A binder for this site had to cover greasy side chains while also satisfying the polar groups scattered among them. The surface mixed isoleucines and leucines with positively charged lysines, glutamines and tyrosines, spread over helices, strands, loops and a C-terminal tail. It belonged to a Thoeris anti-defense 2-like domain-containing protein from Lactobacillaceae.

The target sequence: MNFGKAIEALKQGYKVARKGWNGKNQYIQYIPSKILNKQLKHDEKYTFSDVLAIKTSNDVIQVGWLATQTDMLAQDWEILPAMAIN

The starting design, a 94-residue minibinder: SKEEEKKIAKNARKLIKKAAKIEKKLKKGEKLTPEEQKLYDKVLKPGGENAEKYIELDFIFQLRGGPEEVLKLPDKELADIFVEEFQEFLLEFQ

All structures and binding outcomes here were computed, with no affinity measurements behind them. A script chose the edits, always in the binder, and each mutant was built on the running best and compared with it.

At the start, the binder's third helix supplied much of the interface. Its Ile55 and Phe59 covered nonpolar surface, Glu56 and Asp58 paired with the target's Lys38 and Lys15, and Gln62 hydrogen-bonded to the target's Tyr27 and Gln29. In the preceding loop, Gly47 made a backbone hydrogen bond with the target's Gln12.

The first mutant combined Pro46 to Trp, Ile55 to Thr and Asp58 to Gln, and it ranked far lower. Pro46 and Ile55 had both rested against the target's Gly13, while Asp58 supplied a salt bridge. The model could no longer place the binder reliably. Added bulk, reduced nonpolar surface and a missing charge were all plausible causes.

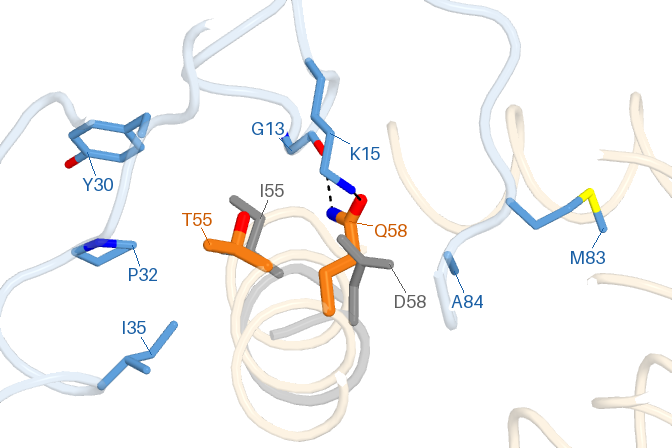
Ile55 to Thr and Asp58 to Gln near the target's Gly13, Lys15 and Pro32, with old side chains gray, new ones orange and target residues blue. In every panel, a dashed line is a polar contact in that particular model; some don't hold up in repeat predictions, and the text doesn't count them.

With Lys27 to Arg, Ala51 to Leu and Glu52 to Asn, predicted binding was essentially unchanged. Arg27 gave up the lysine's contacts with the target's Ile85 and Asn86, Leu51 lay against the target's Gln12 as alanine had, and position 52 stayed marginal. Those tail contacts seemed dispensable, though effects could have cancelled. The starting design stayed in place.

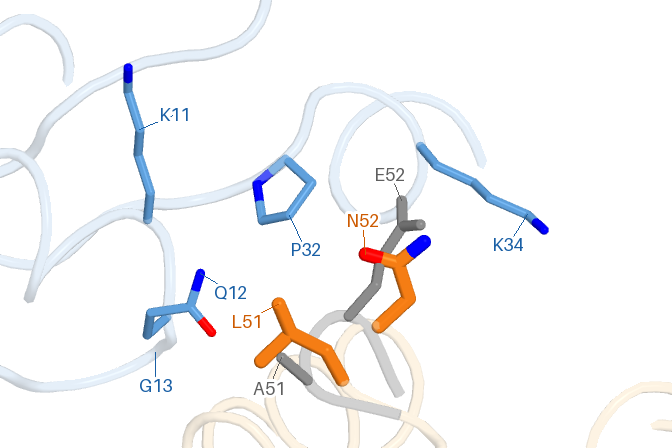
Ala51 to Leu and Glu52 to Asn beside the target's Gln12, Pro32 and Lys34.

Leu44 to Arg, on its own, left the binder much less likely to bind, by the model. Leu44 had no lasting contact with the target, yet the mutant had no dependable pose. The contacts offered no explanation, but the leucine may have supported the loop carrying Pro46 and Gly47.

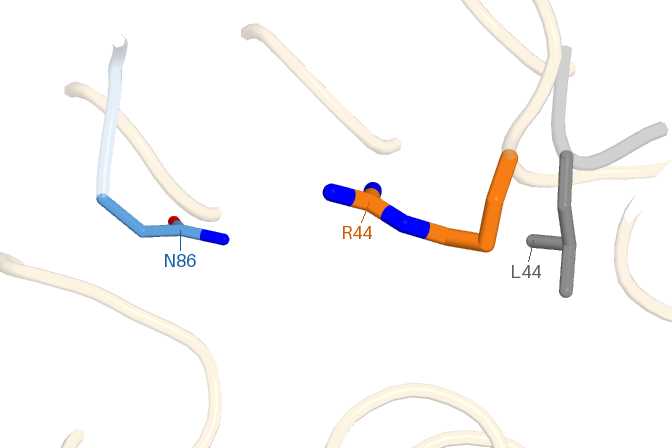
Leu44 to Arg, with the target's Asn86.

Leu44 to Ile, Pro46 to Ser and Glu84 to Lys together came out far behind in the prediction. Only Pro46 had been in steady contact, against the target's Gly13, Tyr14 and Ala82, and no reliable complex emerged. Serine lacks proline's rigid, nonpolar ring, although the other edits could also have mattered.

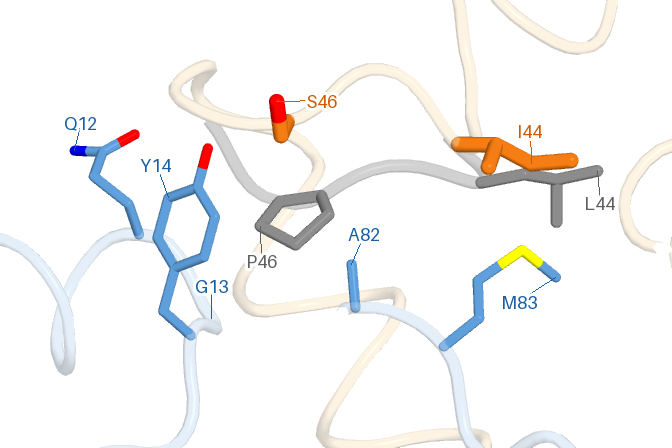
Pro46 to Ser and Leu44 to Ile, laid onto the earlier design's pose near the target's Gly13, Tyr14 and Ala82.

For Tyr40 to Phe, Glu56 to Asp and Glu85 to Asp, the modelled interface deteriorated sharply. Both glutamates had formed salt bridges with the target's Lys38, while Tyr40 made no steady contact. Aspartate keeps the charge but is one carbon shorter, so reach may have been the problem. With the pose uncertain, that remained a guess.

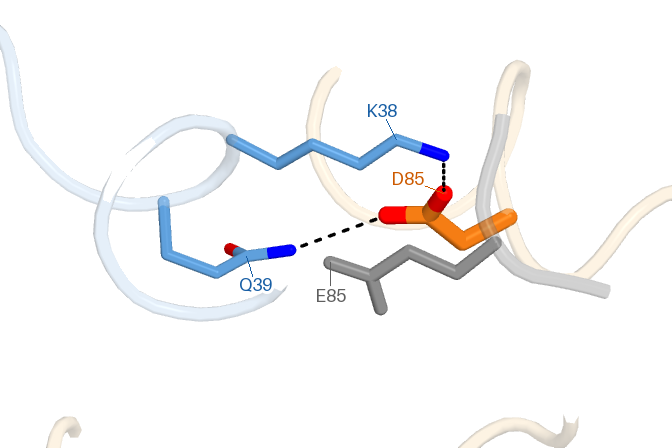
Glu85 to Asp near the target's Lys38 and Gln39.

The single edit Ala51 to Pro ranked higher. Proline sat against the target's Gln12 just as alanine had. Elsewhere, the binder's Glu52 settled onto the target's Pro32, and Leu44 and Tyr54 reached the target's Ile85, while Glu23 and Lys27 lost some tail contacts. Proline is well tolerated at the start of a helix, and its rigidity may have steadied this one. This mutant became the running best.

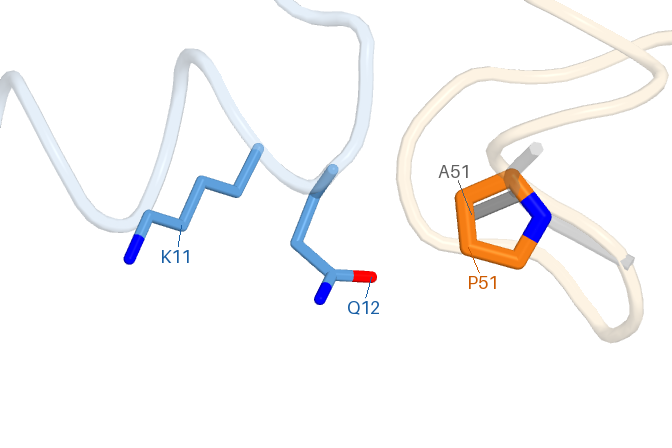
Ala51 to Pro beside the target's Lys11 and Gln12.

Predicted binding was greatly reduced by Lys27 to Leu, Gly47 to Tyr and Asp58 to Trp. Lys27 had lain against the target's Met83, Gly47 had bonded to the target's Gln12, and Asp58 had paired with the target's Lys15. The model found no convincing placement, perhaps because large rings crowded spots suited to small residues.

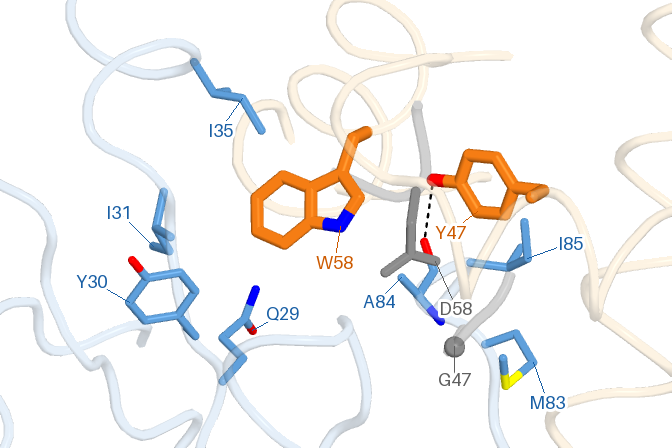
Asp58 to Trp and Gly47 to Tyr, with the target's Gln29, Tyr30, Ile31 and Met83.

Glu69 to Ala, Pro74 to Ser and Val83 to Ala came out ahead in the prediction. None of these positions had been in steady contact, and afterward Ala83 only grazed the target's Lys38. However, the binder's Phe59 gained the target's Leu36 and Gln39, and Glu56 hydrogen-bonded to that same glutamine, while a few contacts elsewhere lapsed. The benefit looked indirect and could not be assigned to one edit. All three joined the running best.

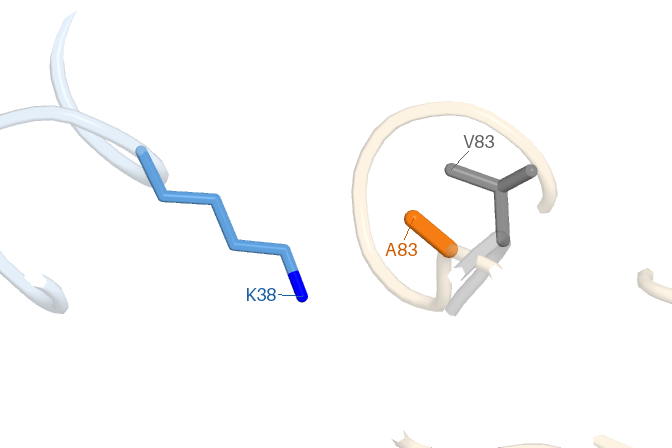
Val83 to Ala next to the target's Lys38.

The mutant carrying Ile55 to Leu, Asp58 to Val and Arg64 to Met ranked far lower. Ile55 had fitted against the target's Gly13, Pro32 and Ile35, whereas Arg64 only brushed the target's Gln39. Once again, removing Asp58 and its salt bridge coincided with an undetermined pose, though leucine's different branching might also have spoiled the fit.

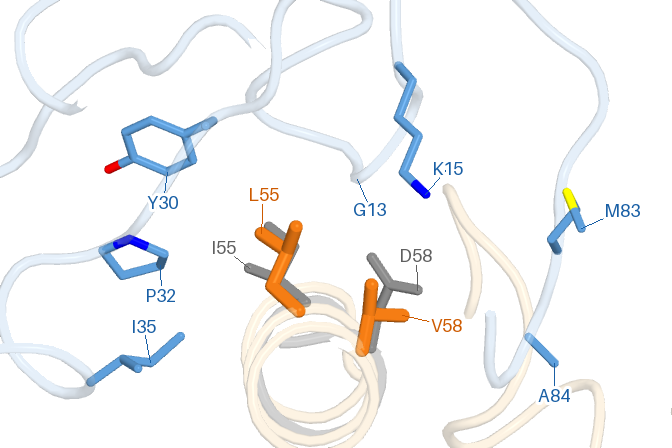
Ile55 to Leu and Asp58 to Val near the target's Gly13, Lys15, Pro32 and Ile35.

Ile81 to Tyr reduced predicted binding. The backbone hydrogen bond from this position to the target's Gln39 survived, and the new ring added packing on that residue. These contacts did not explain the decline. Tyrosine may simply have fitted less well within the binder.

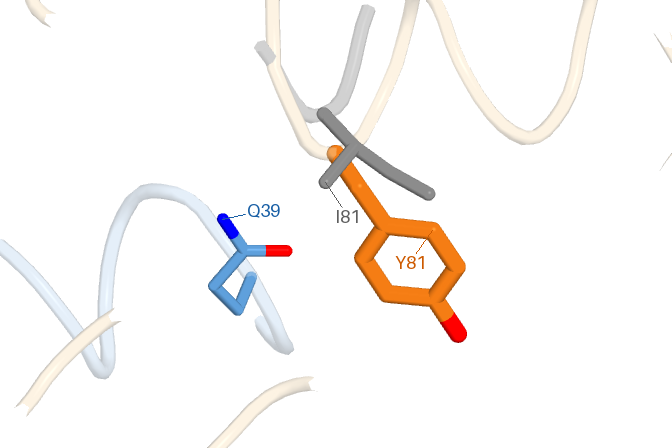
Ile81 to Tyr beside the target's Gln39.

With Tyr40 to Glu, Glu56 to Arg and Leu63 to Asp, the model judged binding far less likely. Position 56 went from a salt bridge with the target's Lys38 to a positive charge near both that lysine and the target's Lys34. Asp63 lost the leucine's packing on the target's Leu40, and position 40 of the binder stayed out of contact. Charge repulsion and lost nonpolar cover probably both contributed.

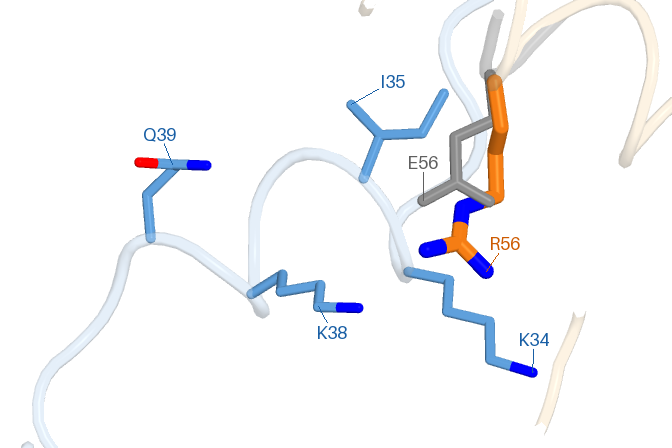
Glu56 to Arg among the target's Lys34, Ile35, Lys38 and Gln39.

After Glu23 to Gln, Phe59 to Val and Arg64 to Ile, the modelled interface deteriorated. Phe59 had spanned the target's Ile31, Ile35, Leu36, Gln39 and Leu40, but valine reached only the isoleucines. Gln23 still touched the tail, and Ile64 made no steady contact. An underfilled hydrophobic patch was the likeliest cause.

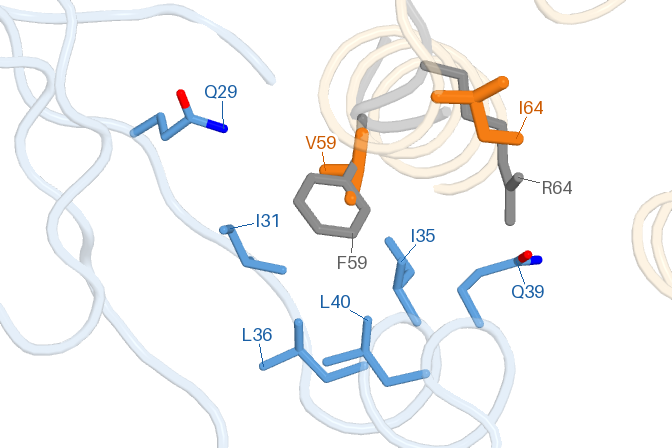
Phe59 to Val and Arg64 to Ile, with the target's Ile31, Ile35, Leu36, Gln39 and Leu40.

Pro51 to Ala, Gln62 to Glu and Arg64 to Tyr fell far behind in the prediction. Ala51 still met the target's Gln12, Glu62 kept the hydrogen bonds to the target's Tyr27 and Gln29, and Tyr64 stayed clear. The losses appeared elsewhere, at the binder's Pro46, Glu56 and Phe59. Undoing the proline probably hurt, and enclosing a charge at position 62 may have added to the cost.

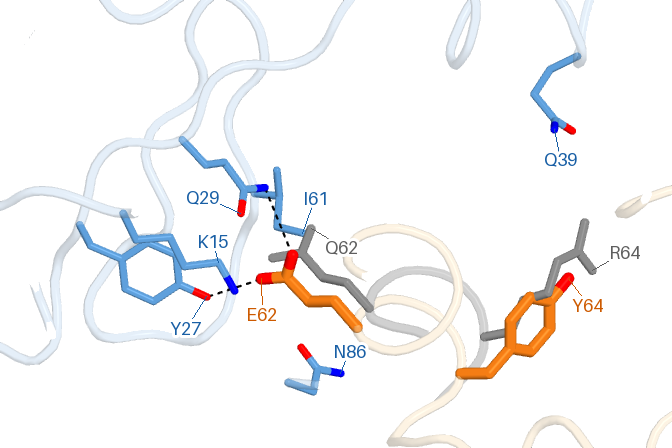
Gln62 to Glu and Arg64 to Tyr, with the target's Tyr27, Gln29, Gln39 and Ile61.

Combining Leu57 to Lys, Phe59 to Leu and Ile60 to Gln cut predicted binding steeply. Leu59 only skimmed the surface that phenylalanine had covered, Gln60 lost the isoleucine's contact with the target's Gln39, and Lys57 came just within reach of the tail. The whole binder shifted, consistent with this nonpolar face holding the helix in position.

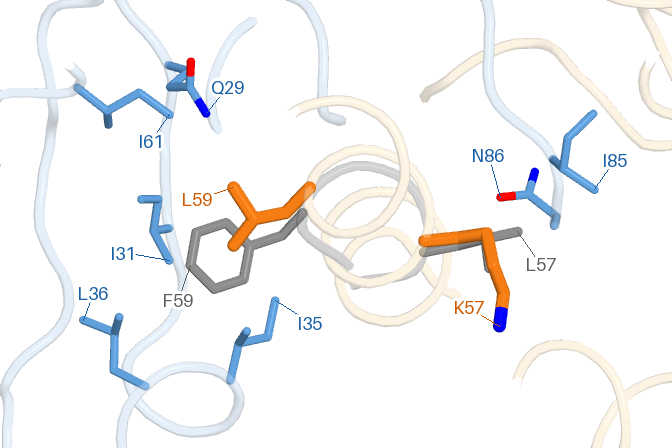
Phe59 to Leu and Leu57 to Lys, with the target's Ile31, Ile35, Leu36 and Ile85.

A mutant with Leu57 to His, Leu63 to Ile and Glu85 to Arg ranked lower. His57, like the leucine, had no steady partner, and Ile63 kept only a light touch on the target's Leu40. Arg85 lost the salt bridge to the target's Lys38, but the binder's Glu84 took it over, which may have softened the effect.

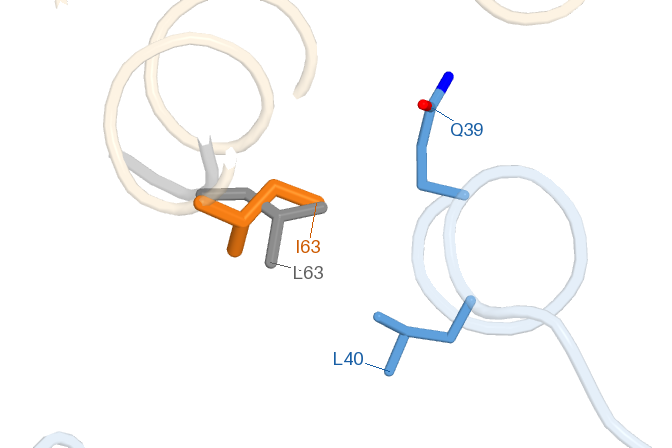
Leu63 to Ile beside the target's Gln39 and Leu40.

Gln62 to Thr alone made the design far less likely to bind, by the model. Glutamine had hydrogen-bonded to the target's Tyr27 and Gln29 and lain against the target's Ile61, and threonine did none of this. The binder's Glu56 and Phe59 lost contacts too. Threonine is also polar, but it was apparently too short to reach those strands.

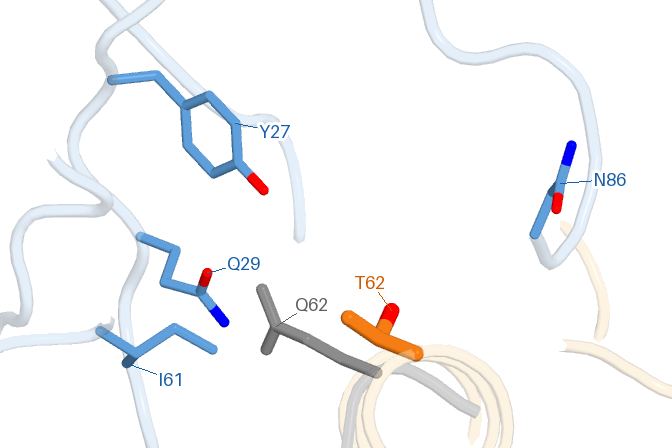
Gln62 to Thr near the target's Tyr27, Gln29 and Ile61.

Leu44 to Asn came out far behind in the prediction. Neither side chain held a steady contact, yet the binder's Pro46 lost a backbone hydrogen bond to the target's Tyr14, and Glu56 and Phe59 let go of the target's Gln39. Together with the arginine result, this suggested a structural role for the leucine.

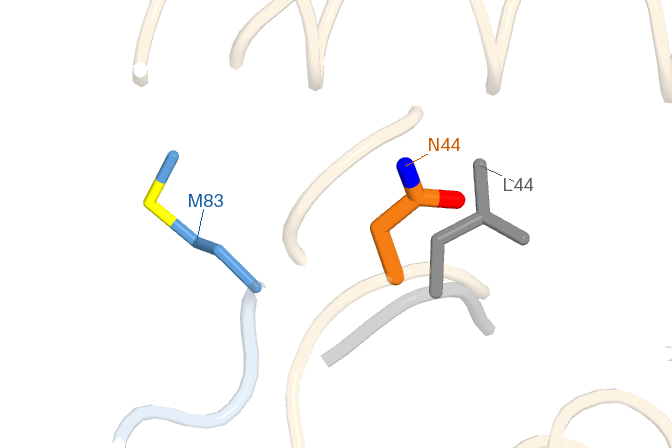
Leu44 to Asn, with the target's Met83.

With Gly29 to Lys, Tyr40 to Leu and Glu84 to Pro, predicted binding was improved. None of the old residues had a steady contact, and the new Leu40 and Pro84 merely brushed the target's Ala84 and Lys38, respectively. The binder's Asp80 gained a backbone hydrogen bond to that lysine as Glu56 lost its salt bridge, and Ile55 regained the target's Tyr30. A subtle reshaping of the binder seemed plausible, though no edit was isolated. All three were kept.

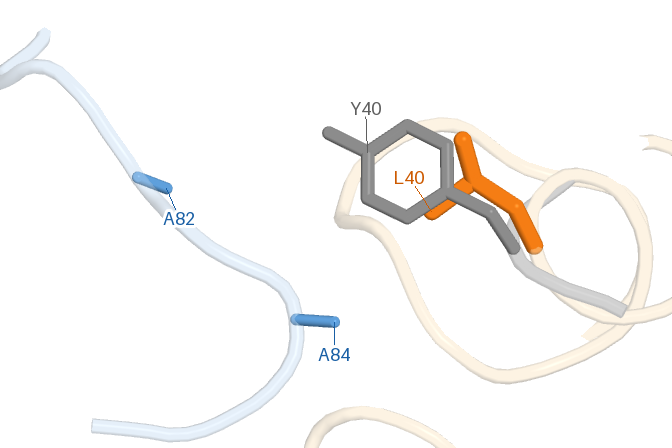
Tyr40 to Leu near the target's Ala82 and Ala84.

That mutant was the overall best, ranking far above the start with a confidently predicted interface. It carried Lys29, Leu40, Pro51, Ala69, Ser74, Ala83 and Pro84.

Its sequence: SKEEEKKIAKNARKLIKKAAKIEKKLKKKEKLTPEEQKLLDKVLKPGGENPEKYIELDFIFQLRGGPEAVLKLSDKELADIFAPEFQEFLLEFQ

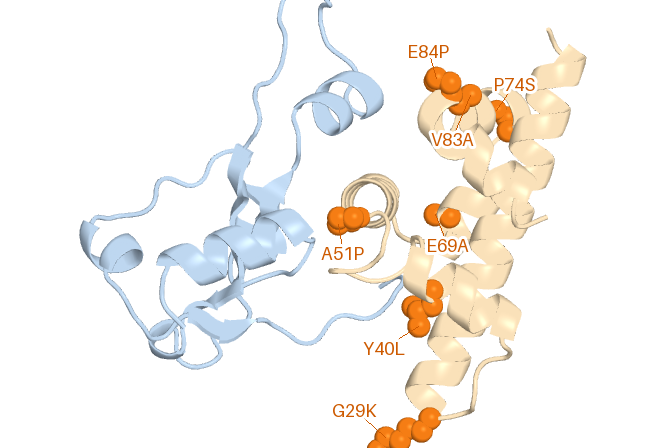
The whole final complex, with the target pale blue, the binder pale orange and side chains that differ from the start as orange spheres.

The predictions favored a binder helix with a large aromatic at position 59, covering the target's Ile31, Ile35, Leu36 and Leu40, flanked by nonpolar Ile55, Ile60 and Leu63. They favored a long polar side chain, Gln62, reaching the target's Tyr27 and Gln29, and acidic Asp58, Glu56 and Glu85 facing the target's Lys15, Gln39 and Lys38, respectively. Near the target's Gln12 and Gly13, they favored compact Pro46, Gly47 and Pro51, with Leu44 behind them. Of these preferences, only Leu44, Pro51 and Gln62 were tested by single edits.

The changes to avoid, by the model, were shrinking Phe59 or Gln62, putting positive charge beside the target's lysines, crowding the loop, and making Leu44 or Leu63 polar. The predicted gains came from keeping the central contacts and adjusting the residues around them.